# Substitutions in a minibinder against VapC

The target is the tRNA(fMet)-specific endonuclease VapC from Armatimonas.

Target sequence: MDTNIVRAILAGEPTVAQNVLATPAENLFLSAVAVEEMTRGRLAELNDAREGKSKVGITLAYEWFLETLHLVHRFQILNYTDADEAQFKQFPASVKRIGRQDCRIAAQALNHGIVVVTRNTTHFSQVPGLLCEDWTLLHEPE

Starting binder: SEEERRRELERAVAYGRRELKLMEAYIAEKRKDPNFSPAALERLIANRDELKSLLAKAEFIIALMNNPMYLRPSAFKRLAAEAE

Modelled complex:
Amino acid sequence: MDTNIVRAILAGEPTVAQNVLATPAENLFLSAVAVEEMTRGRLAELNDAREGKSKVGITLAYEWFLETLHLVHRFQILNYTDADEAQFKQFPASVKRIGRQDCRIAAQALNHGIVVVTRNTTHFSQVPGLLCEDWTLLHEPE
Amino acid sequence: SEEERRRELERAVAYGRRELKLMEAYIAEKRKDPNFSPAALERLIANRDELKSLLAKAEFIIALMNNPMYLRPSAFKRLAAEAE
Repeated sequence: MDTNIVRAILAGEPTVAQNVLATPAENLFLSAVAVEEMTRGRLAELNDAREGKSKVGITLAYEWFLETLHLVHRFQILNYTDADEAQFKQFPASVKRIGRQDCRIAAQALNHGIVVVTRNTTHFSQVPGLLCEDWTLLHEPE
Repeated sequence: SEEERRRELERAVAYGRRELKLMEAYIAEKRKDPNFSPAALERLIANRDELKSLLAKAEFIIALMNNPMYLRPSAFKRLAAEAE
């Protein structure tokens, strides 16, 4: 069988694809906050389908919602803890202006020494001490 | 378009998940077969694990299109900092 998944990965953003393909899958994981945001997005799509605002029919919208639930279960997910919330609360208002959910992601990453991977570092670069990588740029192992 | 690329990747993942289910069923069948070569079974499992890894990577890209994600730094750096 040909490698249709590799081709689909490479057909997207080439640099993101190269970074992901070079990274062991066990090193790629989710914040519980990101899981919340992915779920919220799928729930919004379901609502649009019910209201006739989407070209996606309601049955396909449900299929995508369930696929997202299955997808998140395949990653290691960091539970959001009291220590993470304490870190979040310590951020000054100027940092929280990037958005509360991004700040919660940053707080958890700081607490665990985790790298935040993003396609745009504009918000995360404002968080002091945060390890952040813009994966639209090629990363080479040292 | 980004939405079109996301849907294309999602379709590829859906197809790959169906293939993964077929591989899992075949492996389960061959685990019960005393005449099936242990080396051949190891190869099937390795191929299944490779497909799982590729699917995980594709799903990470799908998630990254809309969300920041996490990368675990090398295990040796993490262990040195958290030995308490």

Every structure and binding outcome here is a computed prediction, not a measurement.

## Mutant 1

In the starting design, the first reference, binder Ala12 grazes target Ile5 and Ala8, while binder Leu64 rests against target Val117, Thr118, Arg119 and Trp135. How would you characterise the outcome of Ala12Ile/Leu64Trp?

Impaired binding is predicted, with no reliable placement of the binder. Both side chains grow, so crowding is plausible at either site.

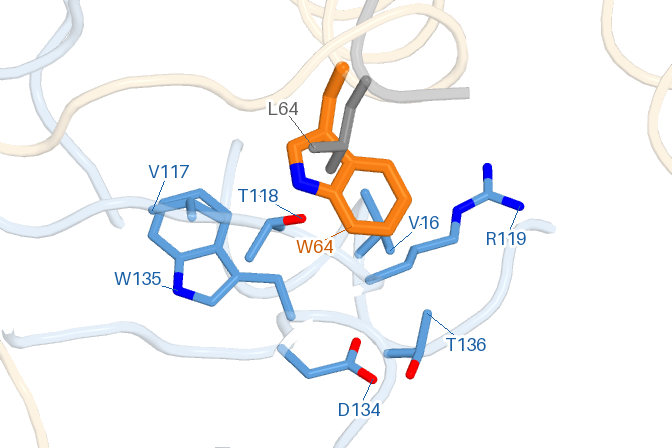
Leu64Trp, with the old side chain gray, the new one orange, and target residues including Val117 and Trp135 blue. Only one of the repeated predictions is pictured each time, with dashes for its possible hydrogen bonds; the text counts only contacts that most of the models share.

## Mutant 2

Binder Leu9 touches target Ala8 and Ile9. Binder Glu59 contacts target Leu71 and Phe75 and salt-bridges to Arg74, while binder Arg72 meets target Asn27, Phe29 and Gln76. Is Leu9Tyr/Glu59Val/Arg72Leu expected to be neutral for binding?

No, it is predicted to be highly detrimental. No dependable complex emerges, though removing charged, hydrogen-bonding side chains may contribute.

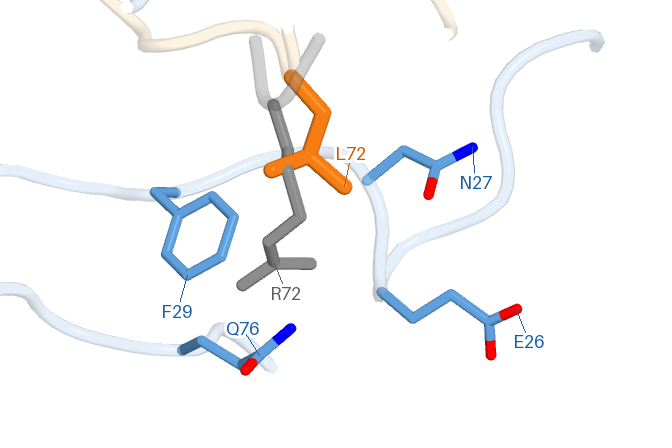
Arg72Leu beside target Asn27, Phe29 and Gln76.

## Mutant 3

Binder Arg17 and Glu59 both adjoin target Arg74, with like and opposite charge respectively. Would Arg17Lys/Glu59Lys be expected to bind less well than the reference?

Yes, weaker binding is predicted. The new contacts are uncertain, but two lysines would probably repel target Arg74.

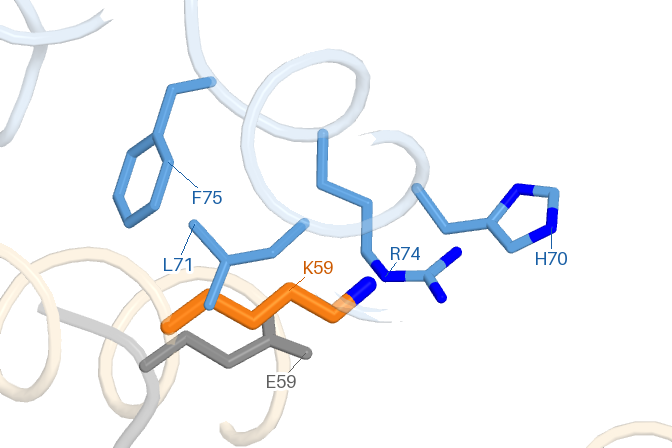
Glu59Lys, overlaid on the reference pose, near target Leu71, Arg74 and Phe75.

## Mutant 4

In helix 2, binder Lys57 touches target Val20 and Leu21 and hydrogen-bonds to the backbone of Leu21 and Thr23. Binder Ile61 contacts target Ile9, Val16 and Val20. After Lys57Ala/Ile61Leu, is modelled binding more or less avid?

More avid, the prediction suggests, and this becomes the reference. Ala57 meets target Leu10 and Val20, Leu61 meets target Glu13 and Val16, and binder Arg5 pairs with Glu13. This largely nonpolar patch may prefer uncharged partners, though neither substitution is tested alone.

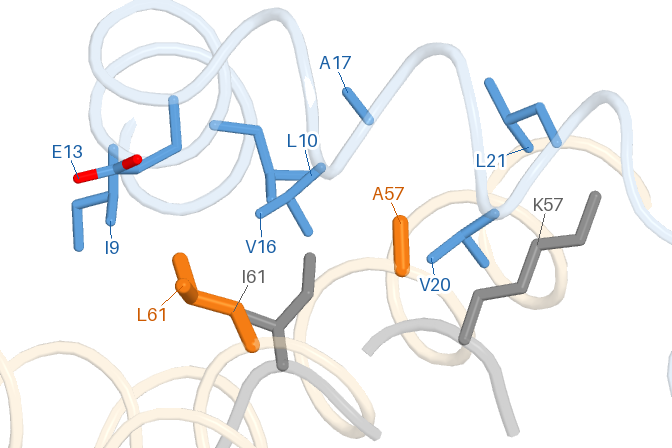
Lys57Ala/Ile61Leu against target Leu10, Glu13, Val16 and Val20.

## Mutant 5

Binder Ser53 brushes target Leu21, and binder Ala57 sits against target Leu10 and Val20. What is the expected effect of Ser53Ala/Ala57Glu?

It is expected to diminish binding greatly. No trustworthy pose results, perhaps because a carboxylate is costly to bury among hydrophobic side chains.

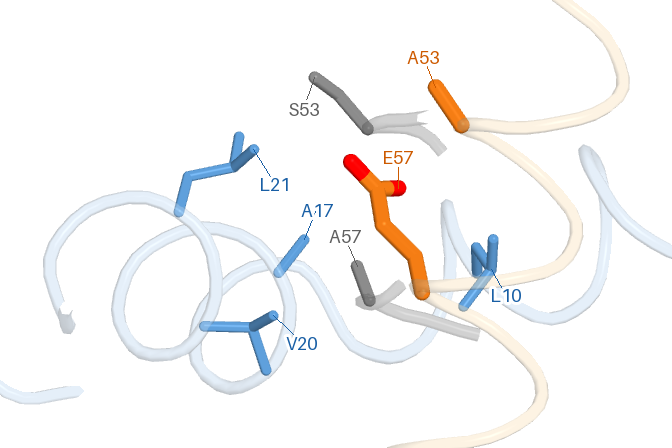
Ser53Ala/Ala57Glu near target Leu10, Val20 and Leu21.

## Mutant 6

Binder Glu50 and Glu59 form salt bridges with target Arg7 and Arg74, respectively. Predicted weaker or stronger: the binder with Glu50Leu/Glu59Ala?

Weaker, as modelled. Leu50 finds no lasting partner, and Ala59 only skims target Leu71, Arg74 and Phe75. Losing these bridges probably outweighs a new one between binder Arg17 and target Glu67.

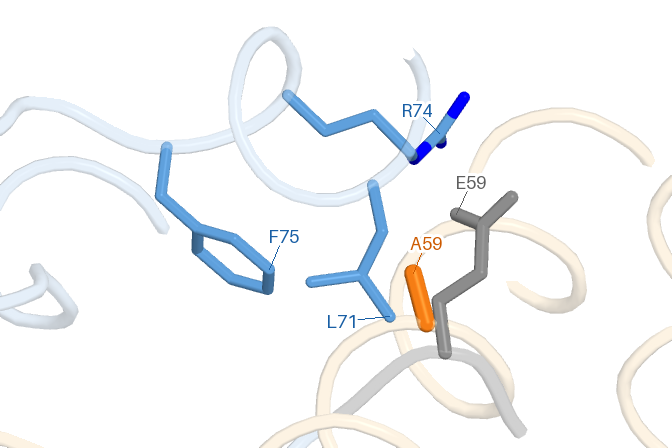
Glu59Ala facing target Leu71, Arg74 and Phe75.

## Mutant 7

Binder Ser53 lightly touches target Leu21, while binder Glu59 engages target Leu71 and Arg74. How would you characterise the outcome of Ser53Arg/Glu59Pro?

Severely impaired binding is predicted, without a credible pose. Proline removes the negative charge and, lacking a backbone amide hydrogen, may disrupt helix 2.

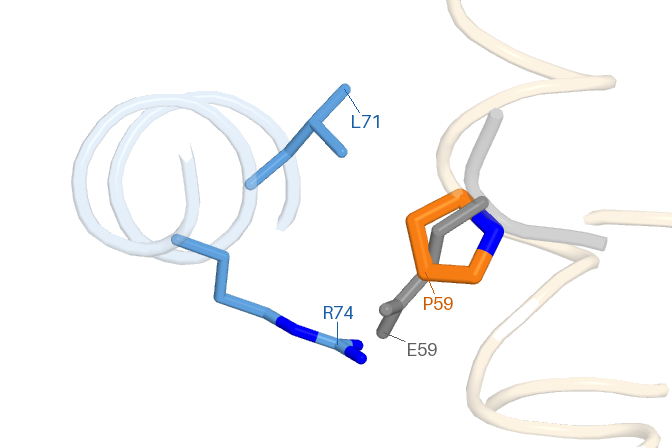
Glu59Pro beside target Leu71 and Arg74.

## Mutant 8

Binder Glu19 grazes target Met1, binder Leu54 contacts target Val6, Arg7 and Leu10, and binder Glu59 pairs with target Arg74. Is Glu19Thr/Leu54Met/Glu59Asn expected to be a neutral change?

No, it is computed to be very detrimental, and the binder's placement is unresolved. Asparagine cannot keep the salt bridge, although the other substitutions may also matter.

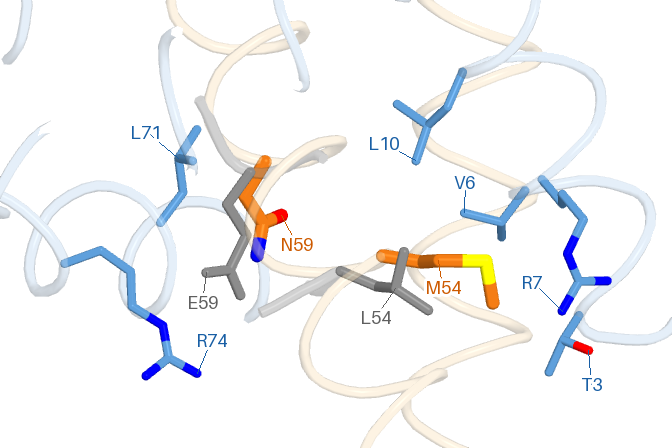
Leu54Met/Glu59Asn with target Val6, Arg7, Leu10 and Arg74.

## Mutant 9

In helix 1, binder Leu9 and Ala12 touch target Ile9 and Ile5, respectively, while binder Arg11 has no consistent partner. Would Leu9Asn/Arg11Gln/Ala12Thr be expected to bind less well than the reference?

No, better binding is predicted, and this becomes the reference. Asn9 retains target Ile9, Gln11 reaches target Trp64, and Thr12 spans target Ile5 and Ile9. Binder Arg18 also gains a salt bridge to target Glu67. Threonine's modest extra bulk may improve packing, but its share is unknown.

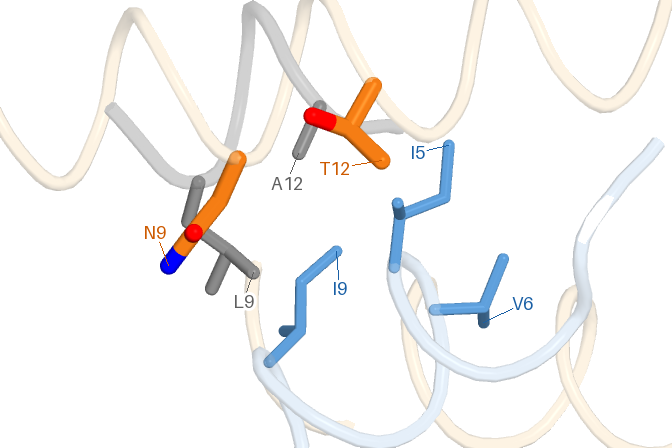
Leu9Asn/Ala12Thr against target Ile5, Val6 and Ile9.

## Mutant 10

Binder Glu2 and Arg18 salt-bridge to target Arg119 and Glu67, respectively, and binder Leu51 touches target Met1 and Thr3. After Glu2Arg/Arg18Met/Leu51Arg, is modelled binding more or less avid?

Far less avid, by prediction, with no convincing complex. Likely causes are the broken charge pairs and a new charge at a packing position.

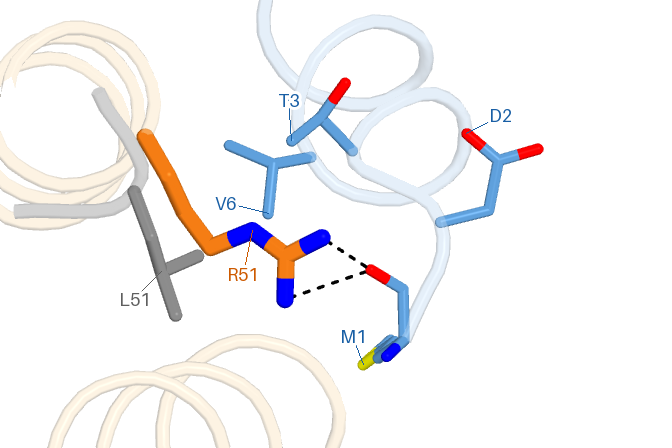
Leu51Arg near target Met1, Asp2, Thr3 and Val6.

## Mutant 11

Binder Leu55 rests on target Val6, and binder Leu64 nestles among target Val16, Val117 and Trp135. What effect is expected from Leu55Glu/Leu64Phe?

It is expected to diminish binding. Phe64 additionally reaches target Thr118, Arg119 and Thr136, but Glu55 scarcely meets target Val6, which binder Leu54 also releases. Poorer hydrophobic cover there may outweigh the ring's wider reach.

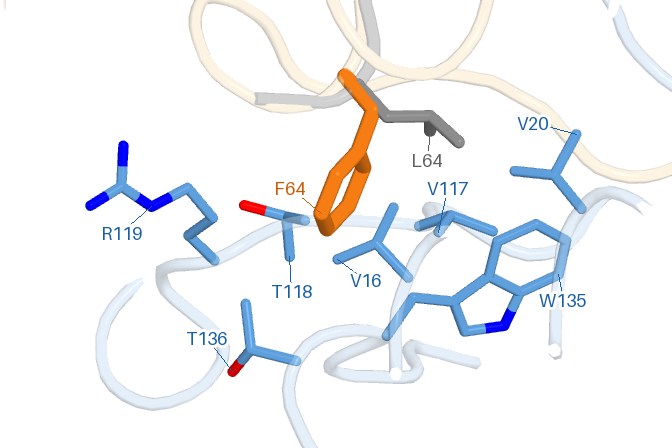
Leu64Phe among target Val16, Val117, Arg119 and Trp135.

## Mutant 12

Binder Glu59 engages target Leu71 and Arg74. In the binder's strand, Met69 contacts target Phe29, Leu30 and Phe75 and pairs backbones with Val117. Predicted weaker or stronger: the binder with Glu59Asp/Met69Leu?

Weaker, as computed. Asp59 keeps the salt bridge and Leu69 the backbone bond, but Leu69 loses target Phe29 and Phe75. Methionine's longer, flexible chain may fit these aromatics better.

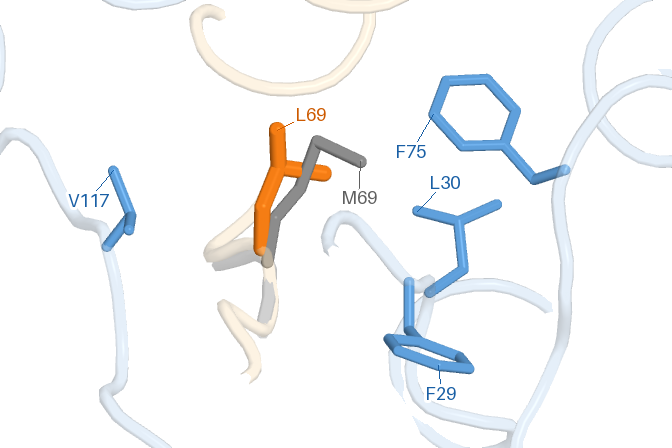
Met69Leu beside target Phe29, Leu30, Phe75 and Val117.

## Mutant 13

Binder Ala14 touches target Glu67. Binder Leu71 lies against target Asn27, Leu28, Val115, Val117 and Trp135, pairing backbones with Val115. How would you characterise the outcome of Ala14Glu/Leu71His?

Greatly impaired binding is predicted. Glu14 gains a hydrogen bond to target His70, but the binder shifts and His71 has no stable contact. Polar histidine probably cannot anchor the strand in this hydrophobic site.

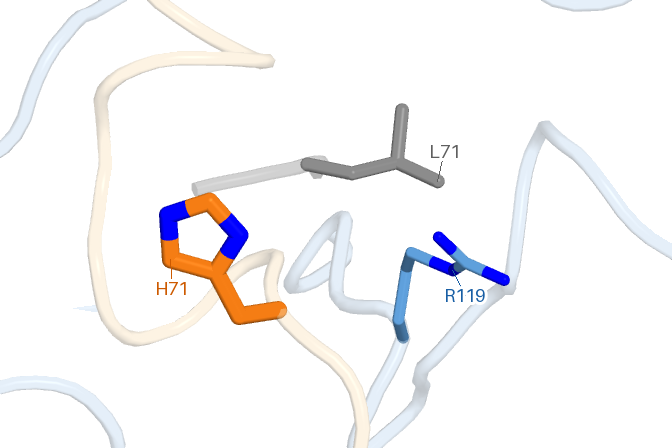
Leu71His near target Arg119, with the old binder overlaid on the new pose.

## Mutant 14

Binder Glu10 salt-bridges to target Arg42. Binder Arg72 touches target Phe29 and hydrogen-bonds to the backbone of Glu26 and Asn27. Is Glu10Asp/Arg72Lys expected to be neutral for binding?

No, it is predicted to be detrimental. Asp10 keeps its bridge, but Lys72 loses the bond to target Glu26, and binder Arg18 loses its bridge to target Glu67. Side-chain reach and shape seem to matter beyond charge.

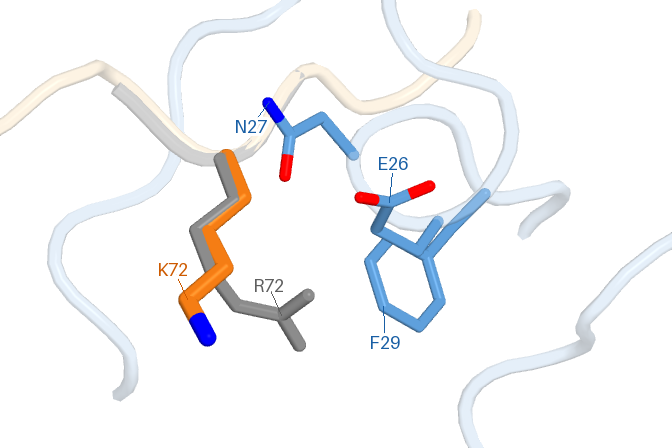
Arg72Lys beside target Glu26, Asn27 and Phe29.

## Mutant 15

Binder Glu19 contacts target Met1, and binder Pro73, in helix 3, brushes target Gly113 and Ile114. Would Glu19Tyr/Pro73Ile be expected to bind less well than the reference?

Yes, much weaker binding is predicted. Tyr19 hydrogen-bonds to target Met1, while Ile73 grazes target Val117 and Thr118 in a shifted pose. Binder Ala75 and Phe76 now pair backbones with target Val117 and Phe29, suggesting that proline helps keep the original strand in register.

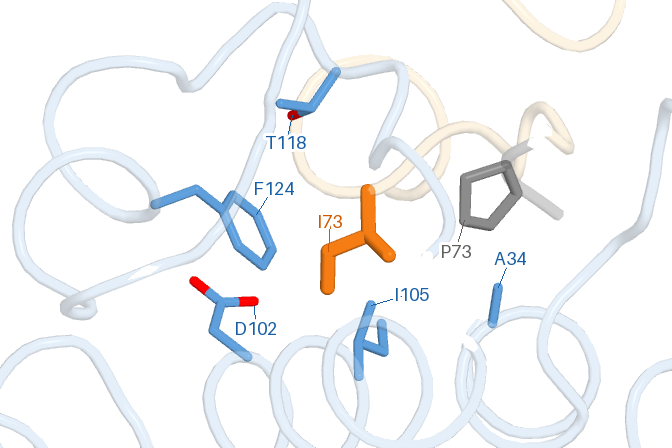
Pro73Ile near target Ile105, Thr118 and Phe124, with the old binder overlaid on the new pose.

## Mutant 16

Binder Arg5 skims target Glu13, binder Arg7 lies on target Trp64, and binder Glu10 pairs with target Arg42. After Arg5Thr/Arg7Trp/Glu10Asp, is modelled binding more or less avid?

Much less avid, the model suggests. Thr5 disengages, Trp7 adds target Leu60, and Asp10 keeps its bridge. These local contacts do not explain the drop, though losses elsewhere, including binder Leu64 against target Val16, may contribute.

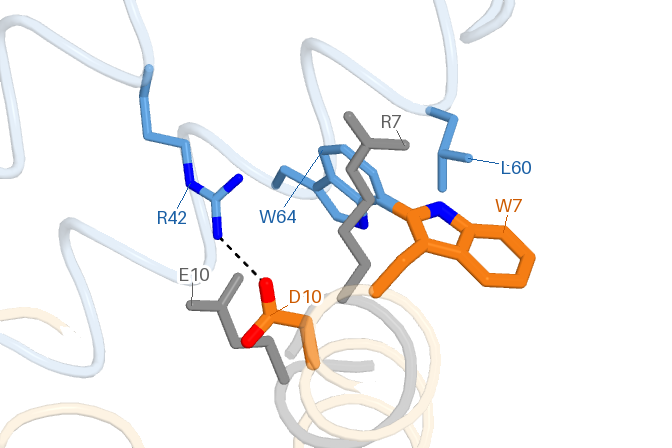
Arg7Trp/Glu10Asp with target Arg42, Leu60 and Trp64.

## Mutant 17

Binder Arg7 touches target Trp64, and binder Phe60 contacts target Val20, Ala25, Leu28 and Phe75. What is the expected effect of Arg7Asn/Phe60Ala?

It is expected to enhance binding, and this becomes the reference. Asn7 keeps target Trp64 and hydrogen-bonds to Arg42, while Ala60 retains target Val20 and Phe75. Binder Glu10 gains a hydrogen bond to target Thr68. Less positive charge near target Arg42, less bulk on helix 2, or both may let the helices settle better.

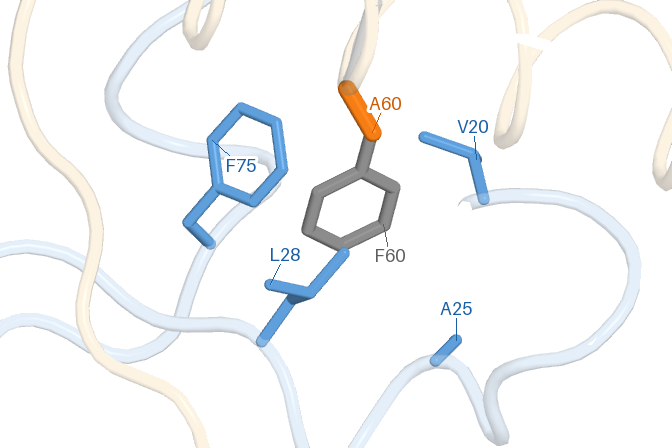
Phe60Ala facing target Val20, Ala25, Leu28 and Phe75.

## What the predictions favor

Mutant 17 is the best design, predicted to bind far better than the start. It carries Arg7Asn/Leu9Asn/Arg11Gln/Ala12Thr/Lys57Ala/Phe60Ala/Ile61Leu.

Final binder: SEEERRNENEQTVAYGRRELKLMEAYIAEKRKDPNFSPAALERLIANRDELKSLLAAAEALIALMNNPMYLRPSAFKRLAAEAE

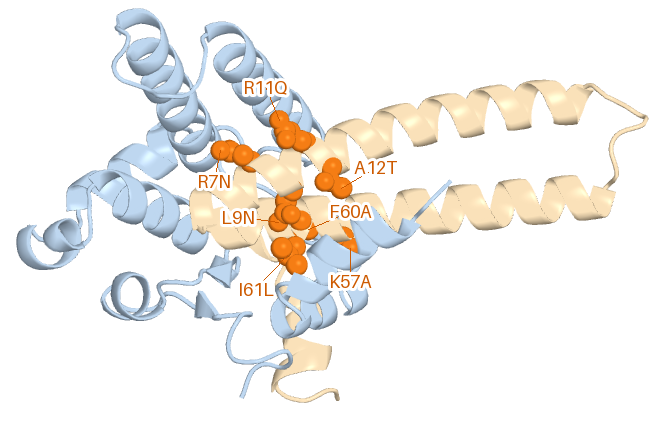
The final complex, with the target pale blue, the binder pale orange and the substituted side chains as orange spheres.

Because substitutions always come in groups, preferences at single positions are inferences. The predictions favor a binder strand paired with target Phe29, Val115 and Val117. It carries flexible Met69, aromatic Tyr70 (never varied) and hydrophobic Leu71, followed by Arg72 and Pro73.

On binder helix 2, they favor leucines at 51, 54, 55, 61 and 64, small alanines at 57 and 60, and glutamates at 50 and 59 facing target Arg7 and Arg74. On helix 1, they favor glutamates at 2 and 10 facing target Arg119 and Arg42, with compact, neutral polar residues at 7, 9 and 12.

They disfavor removing or shortening those acidic side chains, adding charge at binder positions 51, 55 or 57, placing aromatic rings at 7 or 64, putting proline in helix 2, and disturbing the strand or the residues just after it.